Q: What is the target, and where does the binder sit?

A: It is an HK97 gp10 family phage protein. The binder, a nanobody, is modelled with its CDR3 loop along a target strand and against neighbouring helices. All structures and effects here come from computation, not experiment.

Q: The target sequence is: MAKIKIGRLADEITSQLRKYSQVIADDVEQIMDDVTKEAVGRLKSKIQEVGLVQTGDYMRGWTRKRVPNGWVIHNKTEYRLAHLLEYGHATVDGGRVPGTPHIRPIEDWLEKEFEDRVEKAIKQ

The starting nanobody is: EVQLVESGGGVVQPGGSLRLSCAASGFTISIYDMYWYRQAAGIERELIASIFDDGGTEYVKSVKGRFTISRDNSENTMYLQMNSLRAEDTGLYYCAKNKYPSGGGIILQLGPELYWGQGTLVTVSS

The predicted pose of the binder on its target:
Amino acid sequence: MAKIKIGRLADEITSQLRKYSQVIADDVEQIMDDVTKEAVGRLKSKIQEVGLVQTGDYMRGWTRKRVPNGWVIHNKTEYRLAHLLEYGHATVDGGRVPGTPHIRPIEDWLEKEFEDRVEKAIKQ
Amino acid sequence: EVQLVESGGGVVQPGGSLRLSCAASGFTISIYDMYWYRQAAGIERELIASIFDDGGTEYVKSVKGRFTISRDNSENTMYLQMNSLRAEDTGLYYCAKNKYPSGGGIILQLGPELYWGQGTLVTVSS
């Protein structure tokens, strides 16, 4: 089964949830709340670690938004800057500013952590 | 006004090739996860290919090695190159976008919210 990279944690977990009761669904909602809250904190720490704190506004802009059946972690004021900082961008001289990965490491952590906690909840 | 317009469907013999296009307007495809789904008669739509904001791709087993998803950010268009087509590939092919951008963010959502195109029909028959 192909793994979905961003924001599609776990076709496999969705399949497992089909097999389990509404009680597990409540646990999954709590896990999603907990891990996304932790992810915002970890992202802010990562931003400090890699030196992306010039004004502080970028770091402070990171938050989460409740959506149907989930959460979106985003920068509410500097969303275009987030993409440029992560992946880099071209310069007017034809060169390139390399990216500074800070979002992807947190996304990777979040995917693994969510899967681990859901698996634990299913096994109880 | 988000719009996704698929094209390139048609009738092709087994073993043949088709290239589908999904022209997007009202948003920038490069910061969204984008998908191809297909629907055969009497079956629910199935995800077949994904392309992510970082350019990574994923395929379901039944099309891996035969289909290639790609995009041209300058034309705001996504593609699906379909090779070695089989009768079971017959169906209505939809492009889809996630409602929320993943470029510069992280999405944790069970059952993604998608915007859909109208679909383009692919028929594989001799």
């Amino acid at each position: 089964m192909a793994k979905i990279k961003i924001g599609r944690l776990a076709d496999e977990i969705t399949s497992q949830l089909r097999k389990y009761s509404q009680v597990i669904a409540d646990d999954v909602e709590q896990i999603m709340d907990d891990v996304t809250k932790e992810a915002v904190g970890r992202l802010k720490s990562k931003i400090q670690e890699v030196g992306l704190v010039q004004t502080g506004d970028y770091m402070r802009g990171w938050t989460r938004k409740r959506v149907p059946n989930g959460w979106v972690i985003h920068n509410k004021t500097e969303y275009r800057l987030a993409h440029l900082l992560e992946y880099g961008h071209a310069t007017v001289d034809g060169g390139r500013v390399p990216g500074t990965p800070h979002i992807r490491p947190i996304e990777d952590w979040l995917e693994k952590e969510f899967e681990d906690r859901v698996e634990k909840a299913i096994k109880q | 006004e988000v719009q996704l317009v698929e094209s390139g469907g048609g009738v092709v013999q087994p073993g043949g090739s088709l290239r589908l296009s999904c022209a997007a307007s009202g948003f920038t495809i490069s910061i969204y996860d984008m998908y191809w789904y297909r629907q055969a008669a009497g079956i629910e739509r199935e995800l077949i290919a994904s392309i992510f904001d970082d350019g990574g791709t994923e395929y379901v087993k039944s099309v891996k090695g035969r289909f290639t998803i790609s995009r041209d950010n300058s034309e705001n268009t996504m593609y699906l190159q379909m090779n070695s087509l089989r009768a079971e590939d017959t169906g209505l092919y939809y492009c889809a976008k996630n409602k929320y951008p993943s470029g510069g963010g992280i999405i944790l959502q069970l059952g993604p919210e998608l915007y859909w195109g109208q679909g383009t029909l692919v028929t594989v028959s001799s």

Numbering each chain sequentially, without an antibody scheme, what holds them together?

A: Binder Ile106, Leu108 and Leu110 form backbone hydrogen bonds with target Ile73, Trp71 and Asn69, while their side chains rest on largely hydrophobic surface. In CDR2, Asp54 makes salt bridges with target Lys5 and Arg104.

Q: Would swapping the starting nanobody for the p.Leu108Val/p.Leu110His variant improve binding?

A: No, a large setback is predicted. Leu108 lies against target Met32, Thr36 and Phe114, and binder Leu110 against target Leu17 and Met32. The variant cannot be placed reliably; shorter valine and polar histidine may cover this greasy surface poorly.

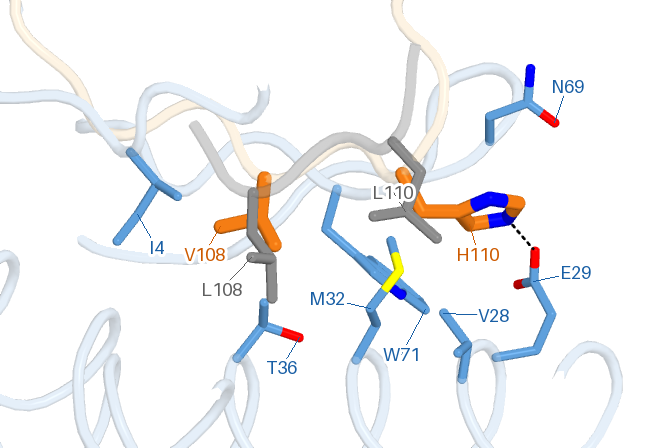
The p.Leu108Val/p.Leu110His changes near target Met32 and Thr36, with old side chains gray, new ones orange and target residues blue. Each close-up shows one of several predicted models, with close polar atoms joined by dashes; the discussion ignores those that don't recur across predictions.

Q: Does p.Phe52Leu/p.Ile106His damage binding?

A: It does; predicted binding suffers badly. Phe52 normally leans on target Arg8, and binder Ile106 nestles among target Ile73, Ile103 and Ile106. No dependable arrangement emerges. Histidine may be too polar for that cluster, though either change could be responsible.

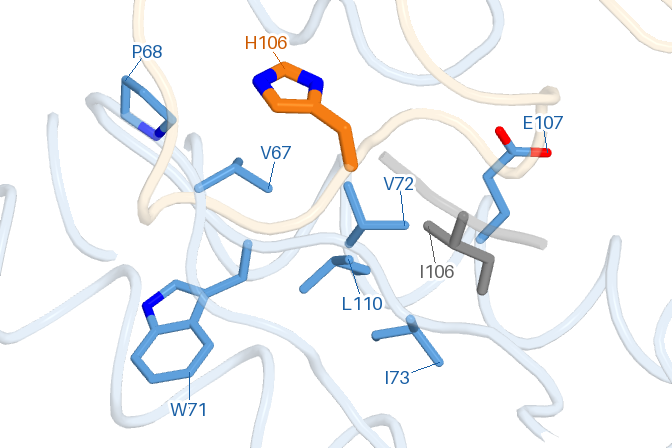
The p.Ile106His change, overlaid on the earlier pose, near target Ile73 and Glu107.

Q: With p.Asp53Pro/p.Lys99Glu, is binding tightened or loosened?

A: Seemingly neither, in the model. Proline drops Asp53's hydrogen bond to target Tyr87, and position 99 has no lasting contact either way. The binder shifts, losing some contacts but reaching target Ala10. The starting design stays.

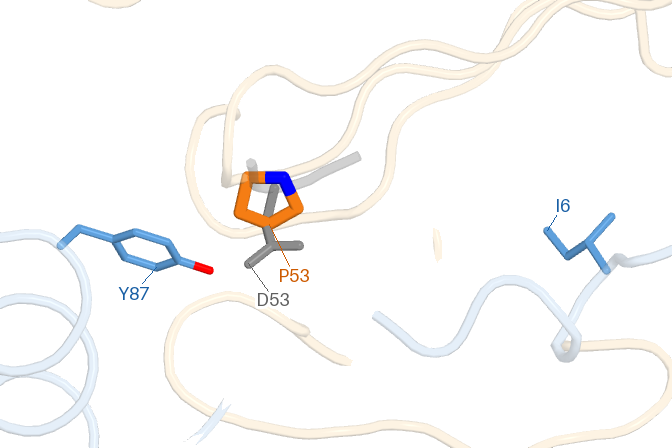
The p.Asp53Pro change with target Ile6 and Tyr87.

Q: What's the verdict on p.Ile106Leu/p.Gln109Val?

A: Unfavorable: much weaker predicted binding, with no clear placement. Gln109 ordinarily touches target Val67 and hydrogen-bonds to the target's Pro68 backbone, a bond valine's side chain cannot make. Leucine, branched differently from isoleucine, may also fit the target's isoleucine cluster less well.

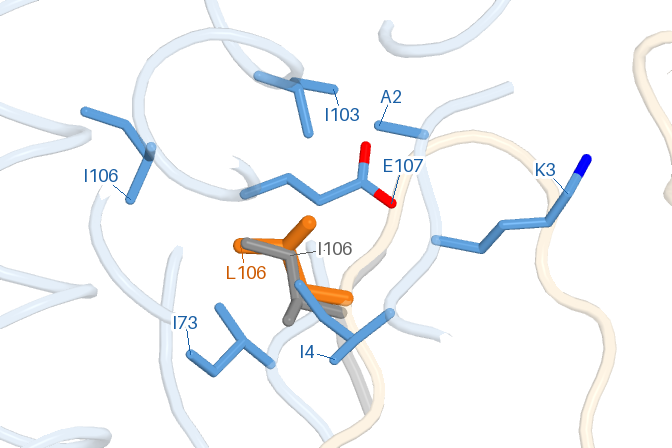
The p.Ile106Leu change with target Ile73, Ile103 and Ile106.

Q: Would switching to p.Gly111Lys improve binding?

A: Yes, an improvement is predicted, making this the best design so far. Glycine has no steady partner, while lysine sits near the similarly charged target Arg18. Binder Leu110 gains target Val28 and Ile107 leaves target Gly7, but the contacts don't clearly explain the gain.

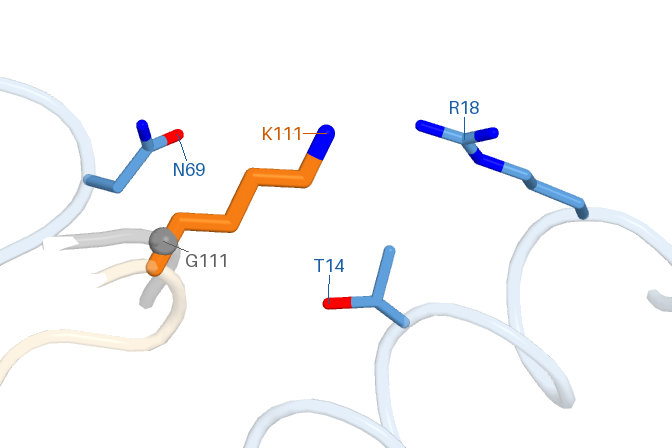
The p.Gly111Lys change with target Thr14, Arg18 and Asn69.

Q: Does adding p.Ser102Gly/p.Glu113Pro damage binding?

A: It does; modelled binding suffers greatly. Glu113's packing against target Pro68 dwindles with proline, and Gly102 only grazes target Lys3. The binder moves, and Asp54 loses target Tyr87 and Arg104. Both changes alter backbone flexibility, so CDR3 may be reshaped.

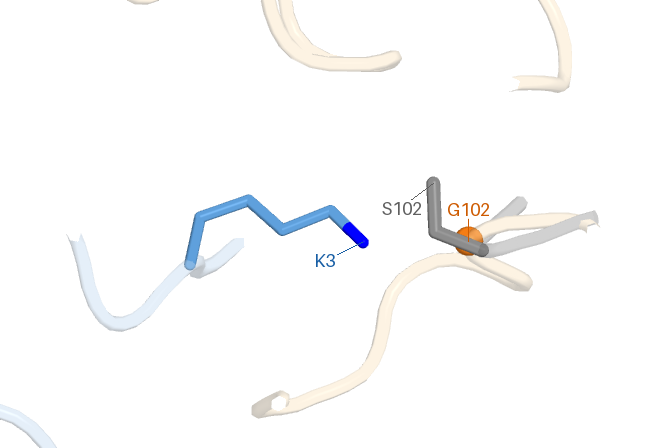
The p.Ser102Gly change near target Lys3, with the old binder overlaid on the new pose.

Q: Does p.Gln109Phe/p.Leu110Phe tighten or loosen binding?

A: It loosens sharply, by the look of the prediction, and no trustworthy complex forms. Phenylalanine cannot replace Gln109's hydrogen bond to target Pro68, and a ring may crowd target Val28 and Met32, where the leucine sits.

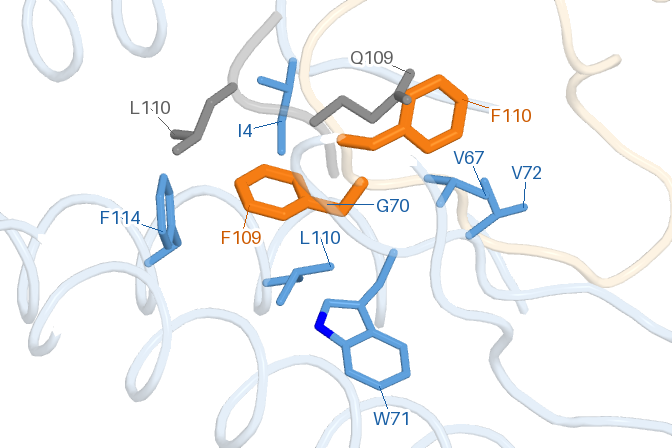
The p.Gln109Phe/p.Leu110Phe changes, overlaid on the earlier pose, near target Val67 and Phe114.

Q: What's the verdict on p.Phe52Val/p.Ser102Val?

A: Unfavorable: far weaker computed binding. Neither original residue has a steady contact in the best design so far, and both valines merely brush target Arg8. The harm may be indirect, as binder Ile31 loses target His83 and Tyr100 trades target Val72 for Pro68.

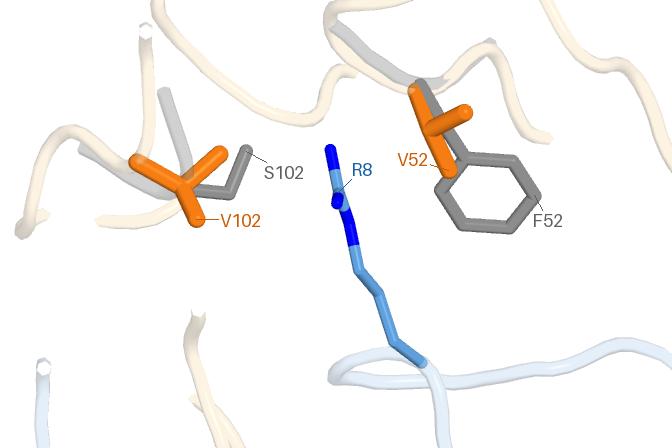
The p.Phe52Val/p.Ser102Val changes near target Arg8, with the old binder overlaid on the new pose.

Q: Would p.Asp53Pro/p.Leu108Phe improve on the best design so far?

A: Yes, predicted binding improves, and both changes carry forward. Phe108 keeps leucine's contacts and adds target Val35 and Leu110, while Pro53 only skims target His83. The larger ring plausibly fills the hydrophobic pocket better, though this step doesn't separate the changes.

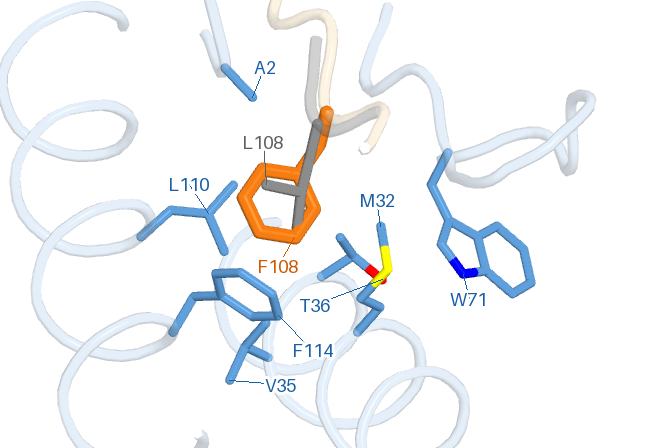
The p.Leu108Phe change with target Met32, Val35, Leu110 and Phe114.

Q: Does p.Tyr35Trp/p.Ile106Arg damage binding?

A: It does; expected binding suffers severely, leaving the binder's position uncertain. Tyr35 has no regular partner, whereas binder Ile106 occupies the target's isoleucine cluster. Burying a charge there is probably costly, even with target Glu107 nearby.

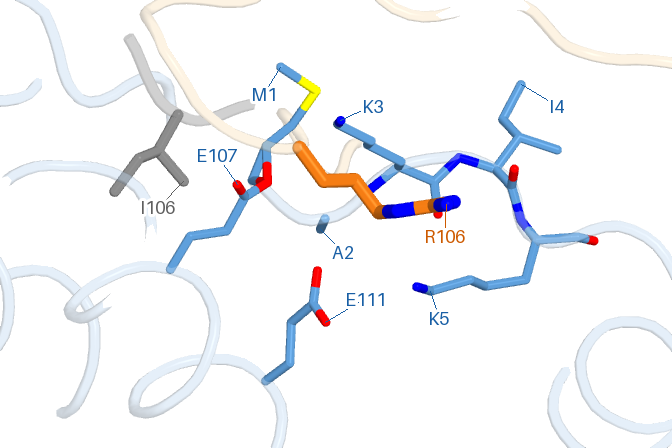
The p.Ile106Arg change, overlaid on the earlier pose, near target Ile4 and Glu107.

Q: With p.Tyr35Trp/p.Asp54Arg, is binding tightened or loosened?

A: Loosened, going by the model. Trp35 finds no steady contact. Arg54 swaps aspartate's salt bridge with target Arg104 for one with target Glu107, but approaches the positive target Lys5. Repulsion may contribute as the binder shifts and Tyr100 loses target Lys65 and Val72.

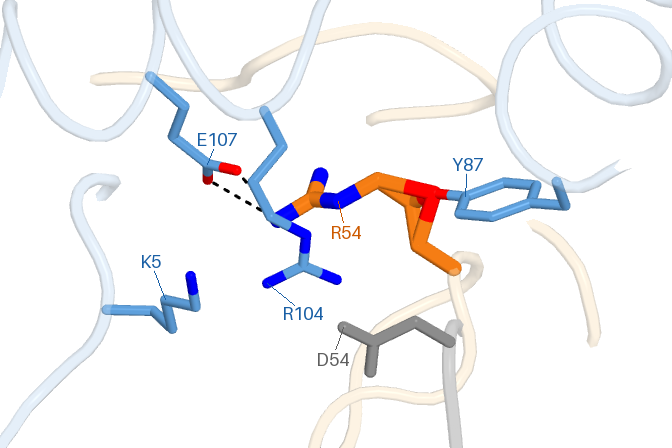
The p.Asp54Arg change with target Lys5, Tyr87, Arg104 and Glu107.

Q: What's the verdict on p.Ile107Leu/p.Phe108His?

A: Unfavorable: much weaker predicted binding, without a credible arrangement. Ile107 hardly meets target Trp71, but Phe108 fills the pocket around target Met32 and Phe114. A smaller, polar ring is probably a poor substitute there.

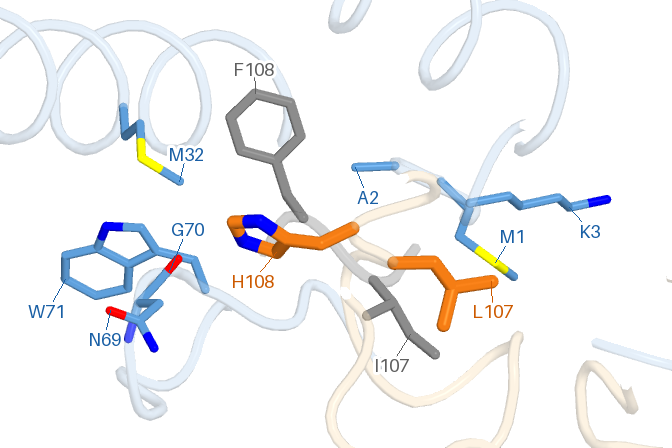
The p.Ile107Leu/p.Phe108His changes, overlaid on the earlier pose, near target Met32 and Trp71.

Q: Would moving to p.Ser102Ala/p.Phe108Leu improve binding?

A: No, a setback is predicted. Neither residue at 102 engages the target steadily. Leu108 keeps the backbone bond to target Trp71 but no longer reaches target Val35, again suggesting that the pocket prefers the larger side chain.

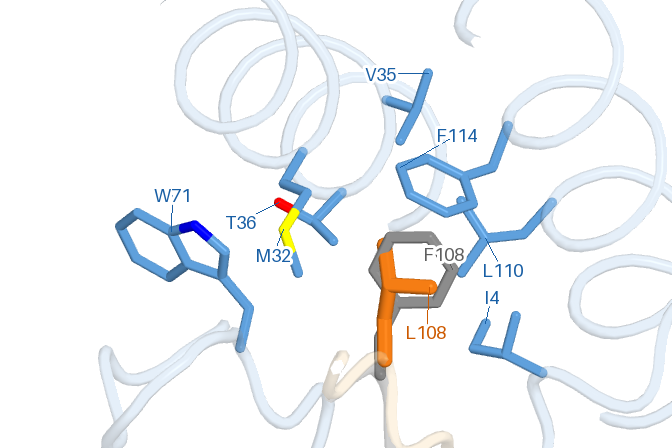
The p.Phe108Leu change with target Val35, Trp71 and Phe114.

Q: Does p.Glu58Leu damage binding?

A: It doesn't; modelled binding is stable. Glu58 only grazes target Ile4 and leucine makes no lasting contact, so little seems at stake. The change is not kept.

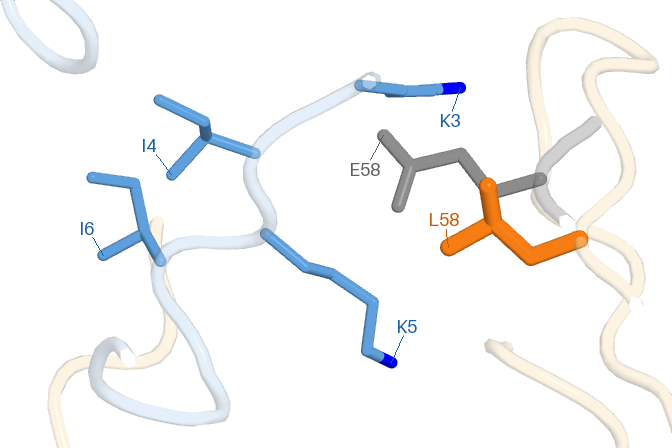
The p.Glu58Leu change with target Ile4 and Lys5.

Q: With p.Gly103Gln/p.Lys111Leu, is binding tightened or loosened?

A: Greatly loosened, the prediction suggests. Gln103 brushes target His74, Asn75 and Tyr79 instead of His83, and Leu111 rests on target Asn69. The binder shifts, losing packing against target His83 and Lys65. Removing the like charge near target Arg18 doesn't compensate; perhaps the loop needs glycine's flexibility.

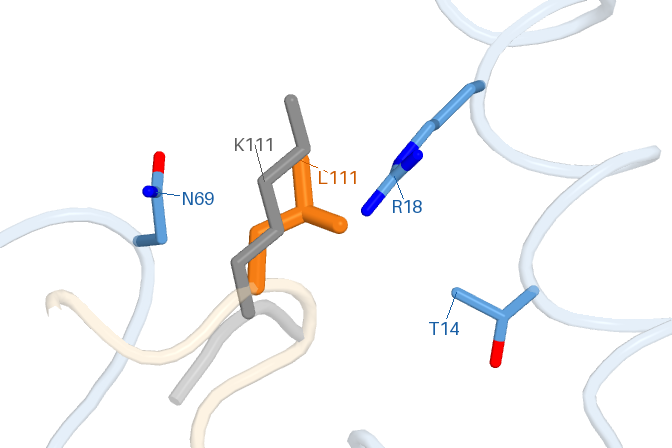
The p.Lys111Leu change with target Arg18 and Asn69.

Q: What's the verdict on p.Gly104Asp/p.Leu110Arg?

A: Favorable: stronger predicted binding, and both changes are kept. Asp104 hydrogen-bonds to target His83, which glycine only skims. Arg110 gives up target Phe114 but lies along target Ile13, Leu17 and Met32, hydrogen-bonds with target Thr14 and Asn69, and forms a salt bridge with target Glu29. Its hydrocarbon stem apparently stands in for leucine while its tip reaches polar partners.

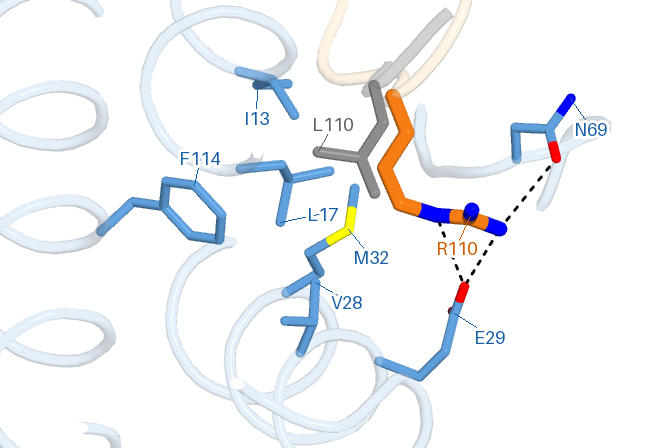
The p.Leu110Arg change with target Ile13, Leu17, Glu29 and Met32.

Q: Would swapping that design for the p.Ser102Ala/p.Asp104Gly variant improve binding?

A: No, the model shows a setback. Gly104 forfeits the hydrogen bond to target His83, and the binder backbone at 102 and 105 lets go of target Arg104. Asp54 regains its salt bridge to that arginine, apparently too little to compensate.

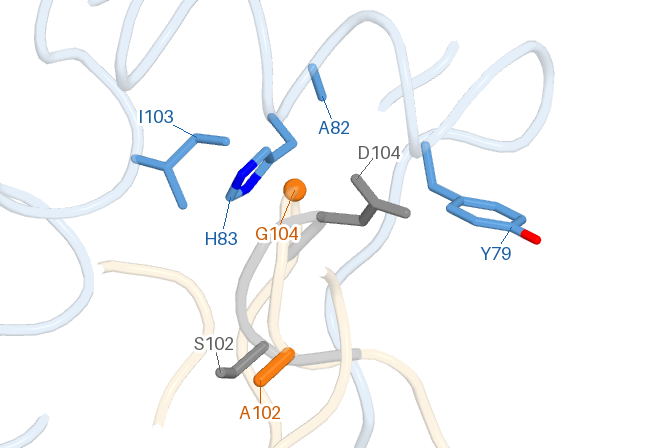
The p.Ser102Ala/p.Asp104Gly changes with target Tyr79, Ala82 and His83.

Q: Which design ranks best overall?

A: The one carrying p.Asp53Pro/p.Gly104Asp/p.Leu108Phe/p.Leu110Arg/p.Gly111Lys, predicted to bind far better than the start. Its sequence is: EVQLVESGGGVVQPGGSLRLSCAASGFTISIYDMYWYRQAAGIERELIASIFPDGGTEYVKSVKGRFTISRDNSENTMYLQMNSLRAEDTGLYYCAKNKYPSGDGIIFQRKPELYWGQGTLVTVSS

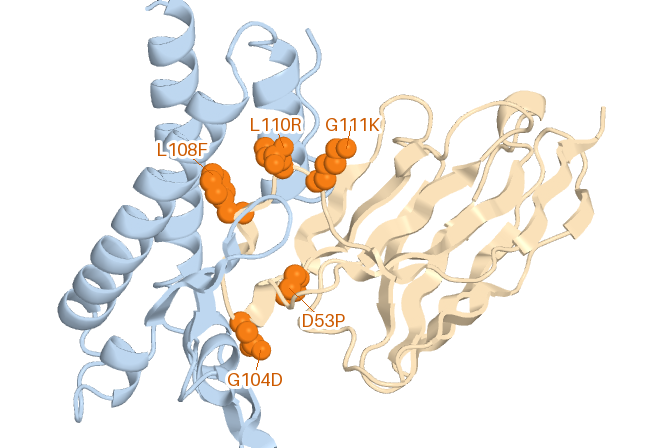
The whole complex, target pale blue and binder pale orange, with side chains that differ from the start as orange spheres.

Q: What does this target want from a binder?

A: The predictions favor a CDR3 whose backbone pairs with target Asn69, Trp71 and Ile73, with alternating side chains as anchors: isoleucine at 106 for the isoleucine cluster, phenylalanine at 108 for the hydrophobic pocket, and arginine at 110 to cross greasy surface toward target Glu29. Around these, they favor hydrogen bonding from binder Asp104, Gln109 and the Ser102 backbone, an acid at 54, and, for unclear reasons, lysine at 111.

They disfavor variants with polar or charged residues at 106 or 108, smaller side chains at 108, rings at 110, a positive charge at 54, or changes likely to reshape CDR3. Most changes come in pairs, so these single-position preferences remain inferences.